The target is the antitoxin subunit of a toxin-antitoxin system from the Bacteroidota/Chlorobiota group.

Target sequence: MSNGILINMFMDINESLDLIQKRFSKISSYSDFIINEDGLEKLDSISMRLQVIGETLKKISNSSPYFLEKYDEIEWKKIIGLRDIISHNYFDIDAEIIFDICENHIPNLSKAVSKILSEIKE

Starting nanobody, numbered sequentially along the chain: QVQLVEYGGGSVQAGGYLRLSCVASGSTIRPYTMGWYRQAPGKERELVASIDVLGFEKYADSVKGRFTISRDNAKNTVYLQMNSLKPEDTAVYYCAAWRGSRPDLAYWGQGTQVTVSS

Predicted structure:
């Protein structure tokens, strides 16, 4: 994979992470996702962005398998599995999973992606 | 409403190994953080290992490097591989499932005895 394509893929991931964090900023519990239309719109938007992140990281891993190993502060195989844990069949279960991910994993992933972008653009 | 049943307990000599299984029913384990706790006689129940919705693992210092937690959401099962067992690991081991940061609201199995003889 060319360096330019790799940079663009991480920029896409970073944009999705920024959108997730912005939309999650008003969510205090998983029930905030499901109590009204505003919460449901955020749940759908965040779900879409998480899937994009997981799929894009899978593509990076397949085409540049050694690259992610250099950034071992993130367990990339677990993050790439993100797409597979969202069922799309159980609305309330997906809201709880998405809330947990946004609260406990997205900030560290955002820091790691920002660091990667600053280093590969040099 | 998730029901948890532990399997794989037993007696083993120090240095040995055991693998515990926790099979869930009534609900999928997908949205849960899953954990293994243990309680020795006269002691409070303590967290041994946990694994969250993405598969990130946490371990008590006393078991790091010896125990491995894993989950298989398709089989609705969580495992604890226990290697290099010590007499101090003797306890009843409980499977637990909780949402988010609320282990105080966990569902619990009935427990399985692990006995490690010197």
């Amino acid at each position: 994979m060319s360096n330019g394509i790799l940079i663009n893929m991480f920029m896409d991931i970073n944009e999705s992470l920024d959108l997730i964090q912005k939309r999650f900023s008003k969510i205090s519990s998983y029930s905030d996702f499901i109590i009204n239309e505003d919460g449901l719109e955020k749940l759908d938007s965040i779900s879409m962005r998480l899937q994009v992140i997981g799929e894009t990281l899978k593509k990076i891993s397949n085409s540049s398998p050694y690259f992610l190993e250099k950034y071992d502060e993130i367990e990339w195989k677990k993050i790439i599995g993100l797409r597979d844990i969202i069922s799309h069949n159980y609305f309330d279960i997906d809201a709880e999973i998405i809330f947990d991910i946004c609260e406990n994993h997205i900030p560290n992933l955002s820091k790691a992606v920002s660091k990667i972008l600053s280093e590969i653009k040099e | 409403q998730v029901q948890l049943v532990e399997y794989g307990g037993g007696s083993v000599q120090a240095g040995g190994y055991l693998r515990l299984s926790c099979v869930a029913s009534g609900s999928t384990i997908r949205p849960y953080t899953m954990g293994w706790y243990r309680q020795a006689p006269g002691k409070e129940r303590e967290l041994v290992a946990s694994i969250d919705v993405l598969g990130f693992e946490k371990y008590a210092d006393s078991v790091k490097g010896r125990f491995t937690i894993s989950r298989d959401n398709a089989k609705n099962t969580v495992y604890l591989q226990m290697n290099s067992l010590k007499p101090e690991d003797t306890a009843v081991y409980y499977c637990a499932a909780w949402r988010g940061s609320r282990p105080d609201l966990a569902y619990w199995g009935q427990g399985t005895q692990v006995t490690v003889s010197s």

Every structure and binding effect described here is a computational prediction, not a measurement.

The first design makes the change V53I in the binder's CDR2, where valine rests against target I97. Predicted binding is reduced, and the starting sequence remains the incumbent. The model cannot place the variant reliably, so it is unclear why one extra carbon is unfavorable here.

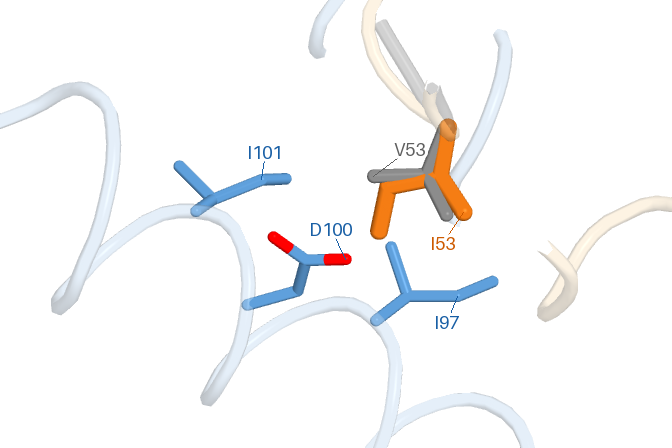
V53I overlaid on the starting pose near target I97, D100 and I101, with the old side chain gray, the new one orange and target residues blue. The close-ups each come from a single predicted structure, whose polar contacts are dashed; only those that persist from model to model count as bonds in the text.

F56G removes a CDR2 ring that lies against target E75, K78, I79 and H105. The change is predicted to diminish binding sharply. No dependable pose emerges, probably because glycine gives up a broad nonpolar contact and loosens the loop.

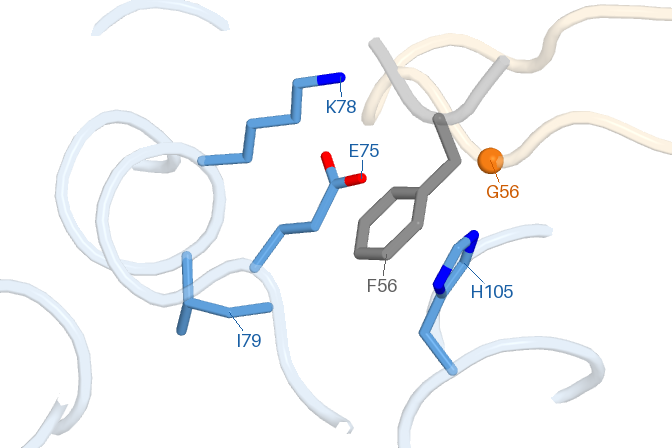
F56G with target E75, K78, I79 and H105.

The next design combines D52S/G100N. Binder D52, in CDR2, hydrogen-bonds to target H105 while sitting near the like-charged target D100, which binder G100 in CDR3 just grazes. This design is much less likely to bind, by the model, and its placement is uncertain. Losing the aspartate's hydrogen bond may outweigh any relief of repulsion, but the two changes cannot be separated.

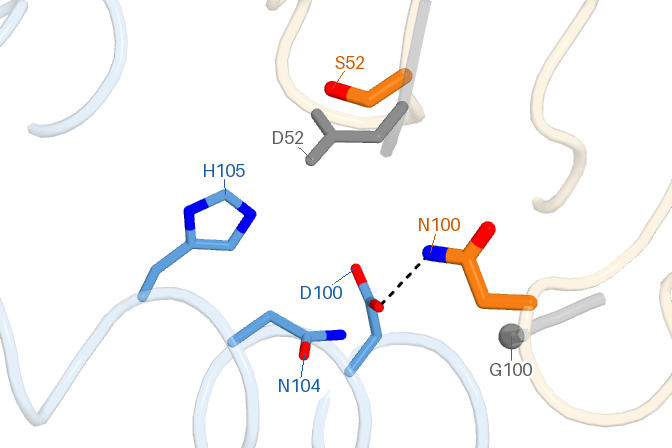
D52S/G100N with target D100, N104 and H105.

G55T adds a side chain to a CDR2 glycine that only brushes target K78. The predicted effect is positive, and this design becomes the incumbent. T55 hydrogen-bonds to K78 through backbone. Threonine may help by restricting a flexible turn to a shape that favors this bond.

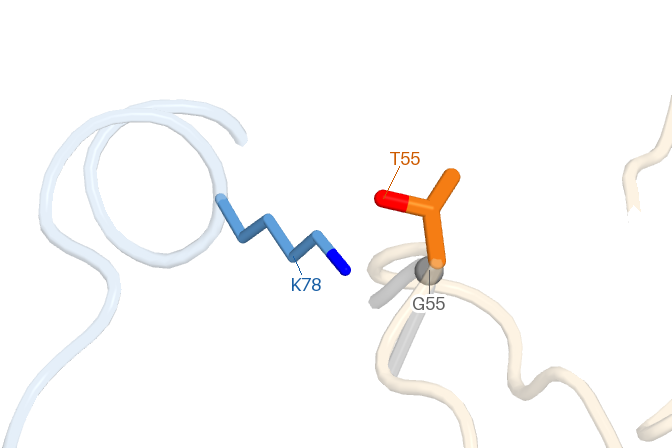
G55T with target K78.

P31G/V53I alters CDR1 and CDR2 together. In the incumbent, binder P31 makes marginal contact with target D94 and I97, as V53 does with target I85 and D100. The result is expected to be a far stronger binder, and both changes are carried forward.

I53 now sits against target I97 and D100, while G31 scarcely reaches I97. Binder R30 gains side-chain contact with target I85 and hydrogen bonds to the backbone of D84 and I85, although binder L54 loses contact with target I101. Since V53I alone was unfavorable in the starting sequence, its value appears to depend on context. Removing the proline may let CDR1 settle differently, or T55 may prepare CDR2 for the larger residue. Neither new change can be credited alone.

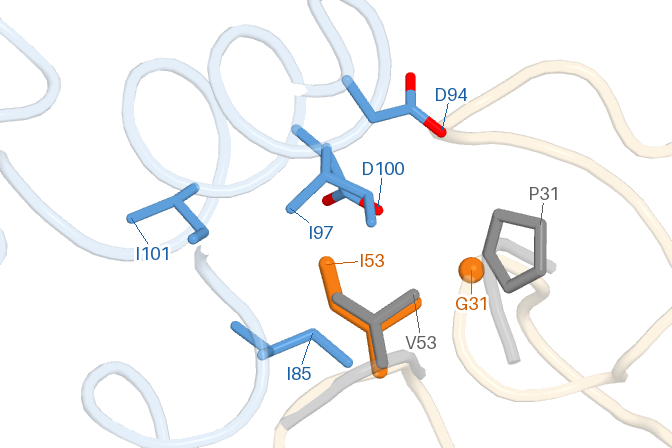
P31G/V53I with target I85, D94, I97, D100 and I101.

G100R places a long, basic side chain in CDR3, where glycine has minimal contact with target D100. The change is predicted to boost binding and joins the incumbent.

Binder R100 forms a salt bridge with target D100, lies against D100 and N104, and hydrogen-bonds to H105. Its charge may also offset the repulsion from binder D52, which is again close to target D100. Binder S101 trades hydrogen bonds to target E103 and N104 for one to E96 and contact with Y30, while binder R30 loses its bond to target D84. The arginine's new interactions plausibly outweigh these losses.

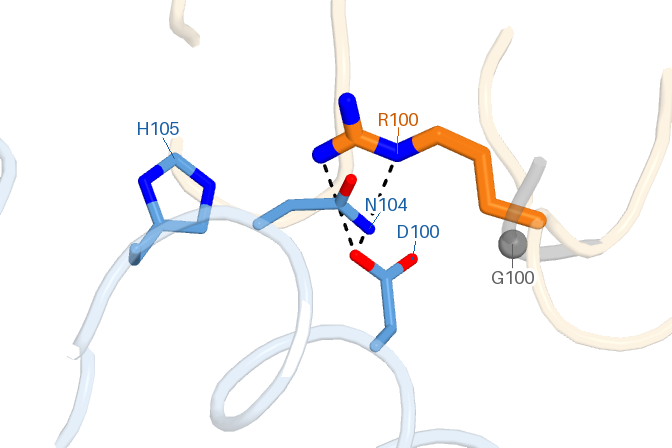
G100R with target D100, N104 and H105.

L54H replaces a CDR2 leucine nestled against target L82, I85 and H105. Predicted binding is greatly reduced. The pose is too uncertain to read, but a flat, polar ring is probably a poor match for this largely aliphatic patch.

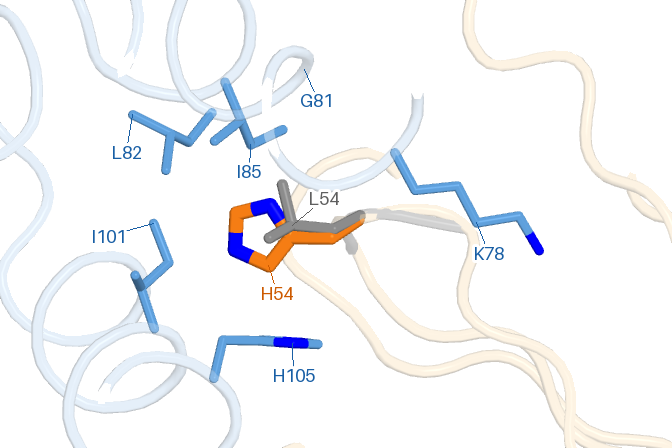
L54H overlaid on the incumbent's pose with target K78, G81, L82, I85, I101 and H105.

R102I changes a CDR3 arginine that rests on target Y30 and forms a salt bridge with target E96. The predicted effect is strongly negative. Isoleucine keeps the Y30 contact but cannot make the bridge. Binder S101 also loses its hydrogen bond to E96, while gaining contact with target F99. Nonpolar contact seems a poor substitute for polar pairing with this glutamate.

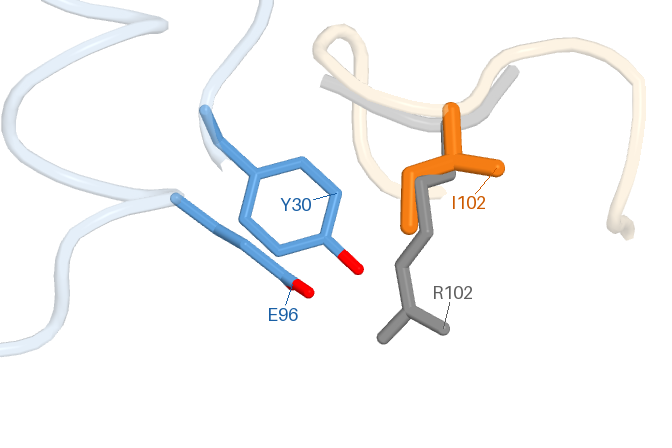
R102I with target Y30 and E96.

I53Q puts an amide where the binder's isoleucine meets target I97 and D100. This design is expected to be a much weaker binder. The model finds no trustworthy arrangement, perhaps because a flexible, polar side chain covers I97 less well than a branched hydrocarbon.

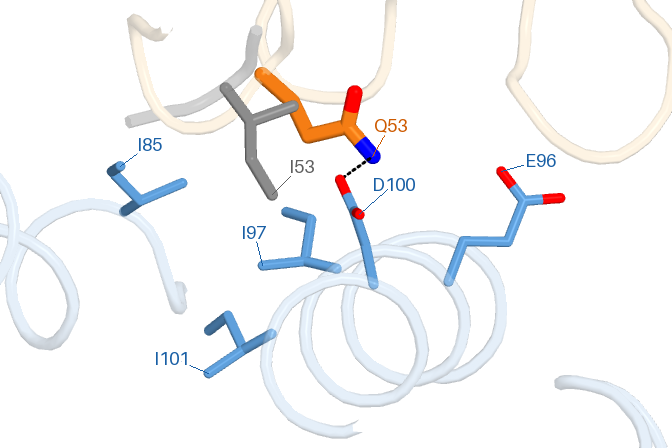
I53Q with target I85, E96, I97, D100 and I101.

R100L substitutes leucine for the binder arginine that engages target D100, N104 and H105. The change is predicted to diminish binding substantially. Leucine touches only D100, with no salt bridge or hydrogen bond, and binder R30 loses its side-chain contact with target I85. The arginine's advantage therefore appears to come from charge and reach more than bulk.

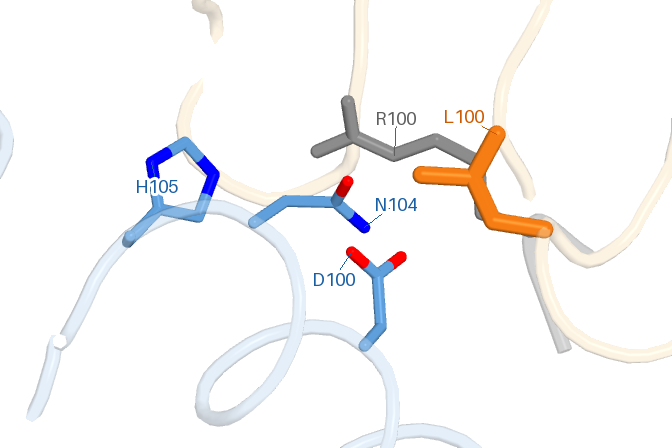
R100L with target D100, N104 and H105.

I53Y/S101D changes both CDR2 and CDR3. Binder I53 contacts target I97 and D100, while binder S101 lies against target Y30 and E96 and hydrogen-bonds to the latter. By the model, the design is far less likely to bind, and its position is unresolved. Tyrosine may be too large for its site, and aspartate would put a negative charge beside E96. Either or both could be responsible.

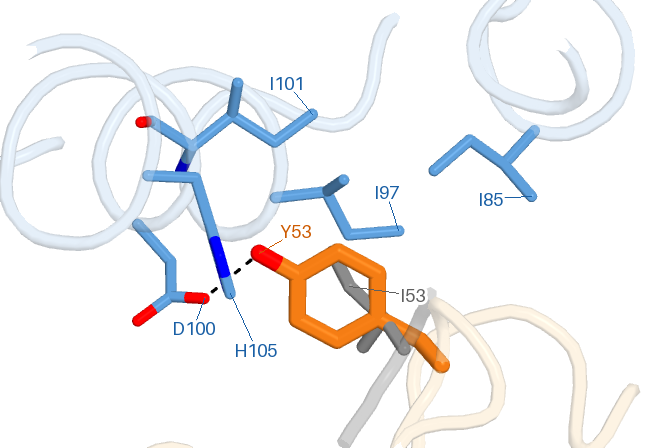
I53Y, from the I53Y/S101D design, with target I85, I97, D100, I101 and H105.

L54I swaps the binder leucine that contacts target L82, I85 and H105 for its isomer. Predicted binding is markedly reduced, with no reliable pose. Isoleucine is similarly nonpolar but branches nearer the backbone. Together with L54H, this suggests that the patch selects for leucine's shape as well as its hydrophobicity.

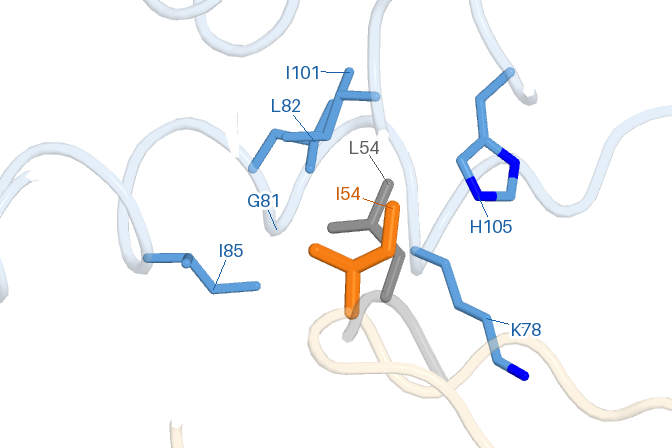
L54I with target K78, G81, L82, I85, I101 and H105.

R102W introduces an indole in place of the binder arginine that touches target Y30 and pairs with E96. A much weaker binder is expected. The model cannot settle on a placement. Tryptophan could in principle stack with tyrosine, but like isoleucine it lacks the positive charge that E96 seems to favor.

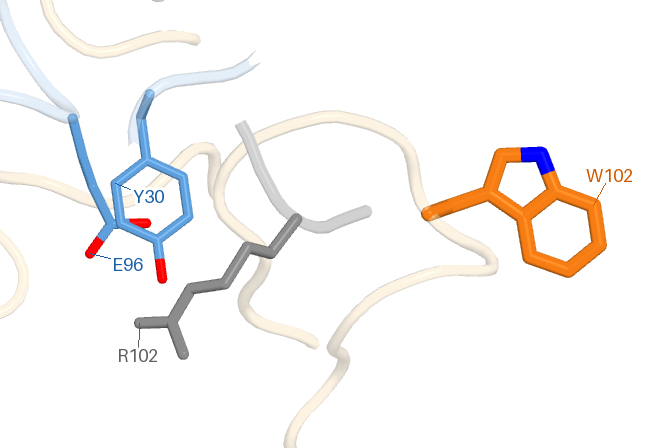
R102W overlaid on the incumbent's pose with target Y30 and E96.

D52E lengthens the binder aspartate that hydrogen-bonds to target H105 near target D100. The predicted effect is large and negative, and the resulting pose is doubtful. Because charge is preserved, geometry is the likely cause: an extra methylene could misalign the hydrogen bond or bring the carboxylate closer to D100.

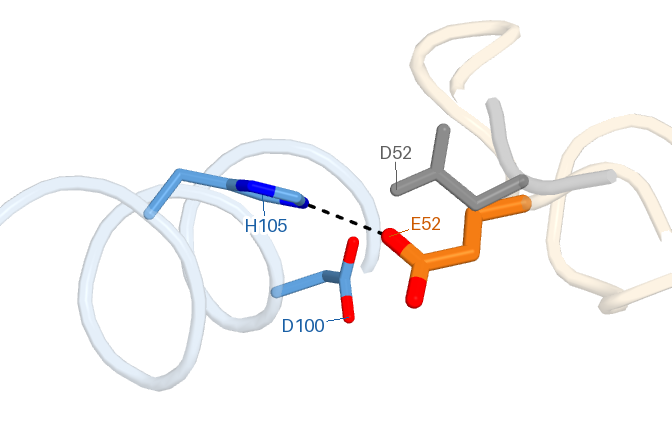
D52E with target D100 and H105.

S101A removes the hydroxyl from the binder serine that contacts target Y30 and hydrogen-bonds to E96. Predicted binding is essentially unchanged, so the incumbent keeps serine. Alanine touches target Y30, E96 and F99 without the hydrogen bond. That bond may be dispensable, or the added nonpolar contact may compensate for it.

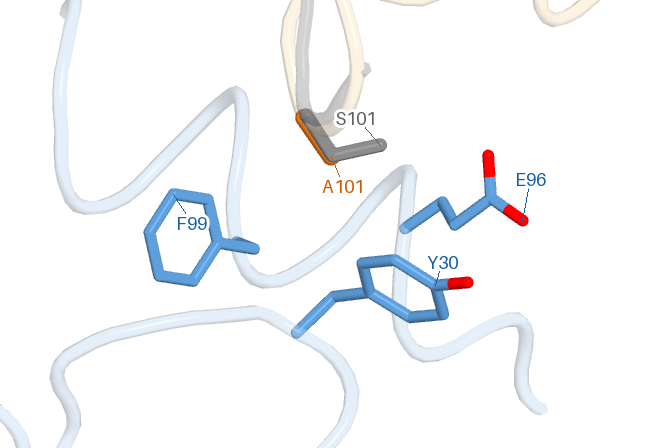
S101A with target Y30, E96 and F99.

R100P puts proline in place of the binder arginine that bridges to target D100 and reaches N104 and H105. The design is less likely to bind, by the model, though the drop is smaller than with leucine. Proline contacts only D100, and the missing polar interactions probably explain the decline. Binder R30 regains its hydrogen bond to the backbone of target D84, and binder D52 no longer sits close to target D100. Both shifts may soften the loss.

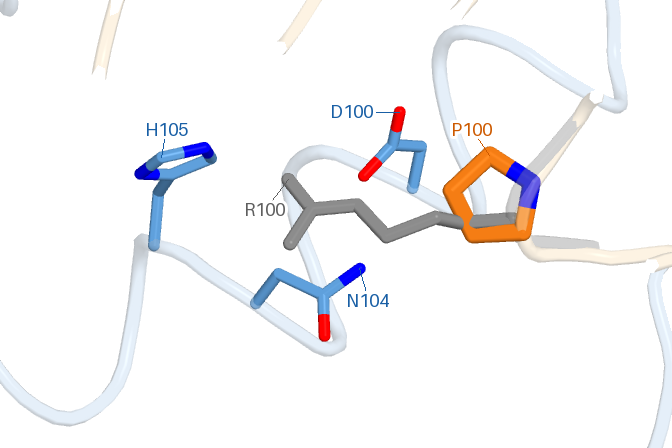
R100P with target D100, N104 and H105.

F56Y/R99K makes two conservative changes. Binder F56 lies against target E75, K78, I79 and H105, while binder R99 in CDR3 forms salt bridges with target D94 and E96. The pair is predicted to diminish binding severely, leaving no credible pose. The added hydroxyl may crowd the ring's site, or lysine may fail to span both acids, but this design cannot distinguish the two.

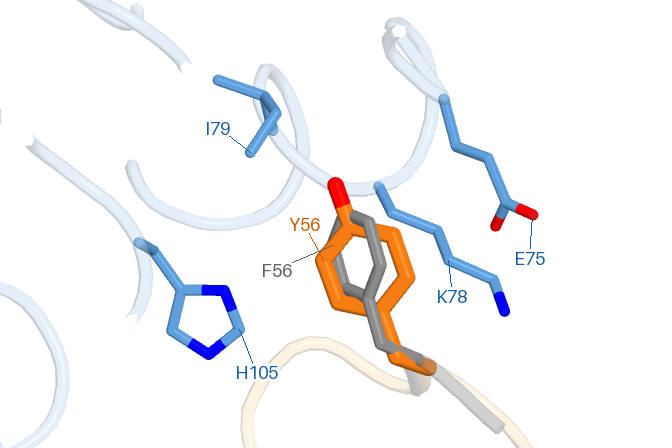
F56Y, from the F56Y/R99K design, with target E75, K78, I79 and H105.

The best design overall carries P31G/V53I/G55T/G100R. It is expected to be a far stronger binder than the starting nanobody, and its interface is modelled with confidence.

Final sequence: QVQLVEYGGGSVQAGGYLRLSCVASGSTIRGYTMGWYRQAPGKERELVASIDILTFEKYADSVKGRFTISRDNAKNTVYLQMNSLKPEDTAVYYCAAWRRSRPDLAYWGQGTQVTVSS

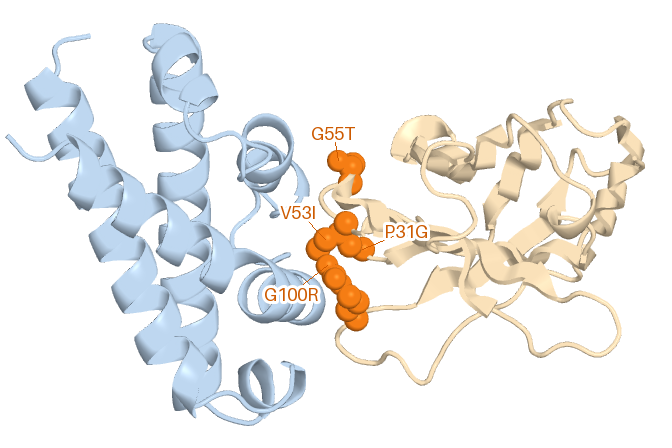
The final complex, with the target pale blue, the binder pale orange and side chains that differ from the start as orange spheres.

Against this target, the predictions favor closely fitted nonpolar side chains in CDR2. These are leucine at binder position 54 against target L82, I85 and H105, phenylalanine at 56 against E75, K78, I79 and H105, and isoleucine at 53 against I97, the last favored only alongside G31 and T55. Polar contacts surround them: binder D52 hydrogen-bonds to target H105, binder T55 and E57 engage target K78, and binder R30 reaches the backbone of target I85.

In CDR3, the predictions favor arginines facing the target's acidic residues, with binder R100 pairing with D100, R102 with E96, and R99 with D94 and E96, although R99 was never changed alone. Binder position 101 accepts serine or alanine. The changes to avoid, by the model, are uncharged residues at binder positions 100 and 102, polar replacements at 53 and 54, loss of the ring at 56, and even small changes of shape at 52 and 54.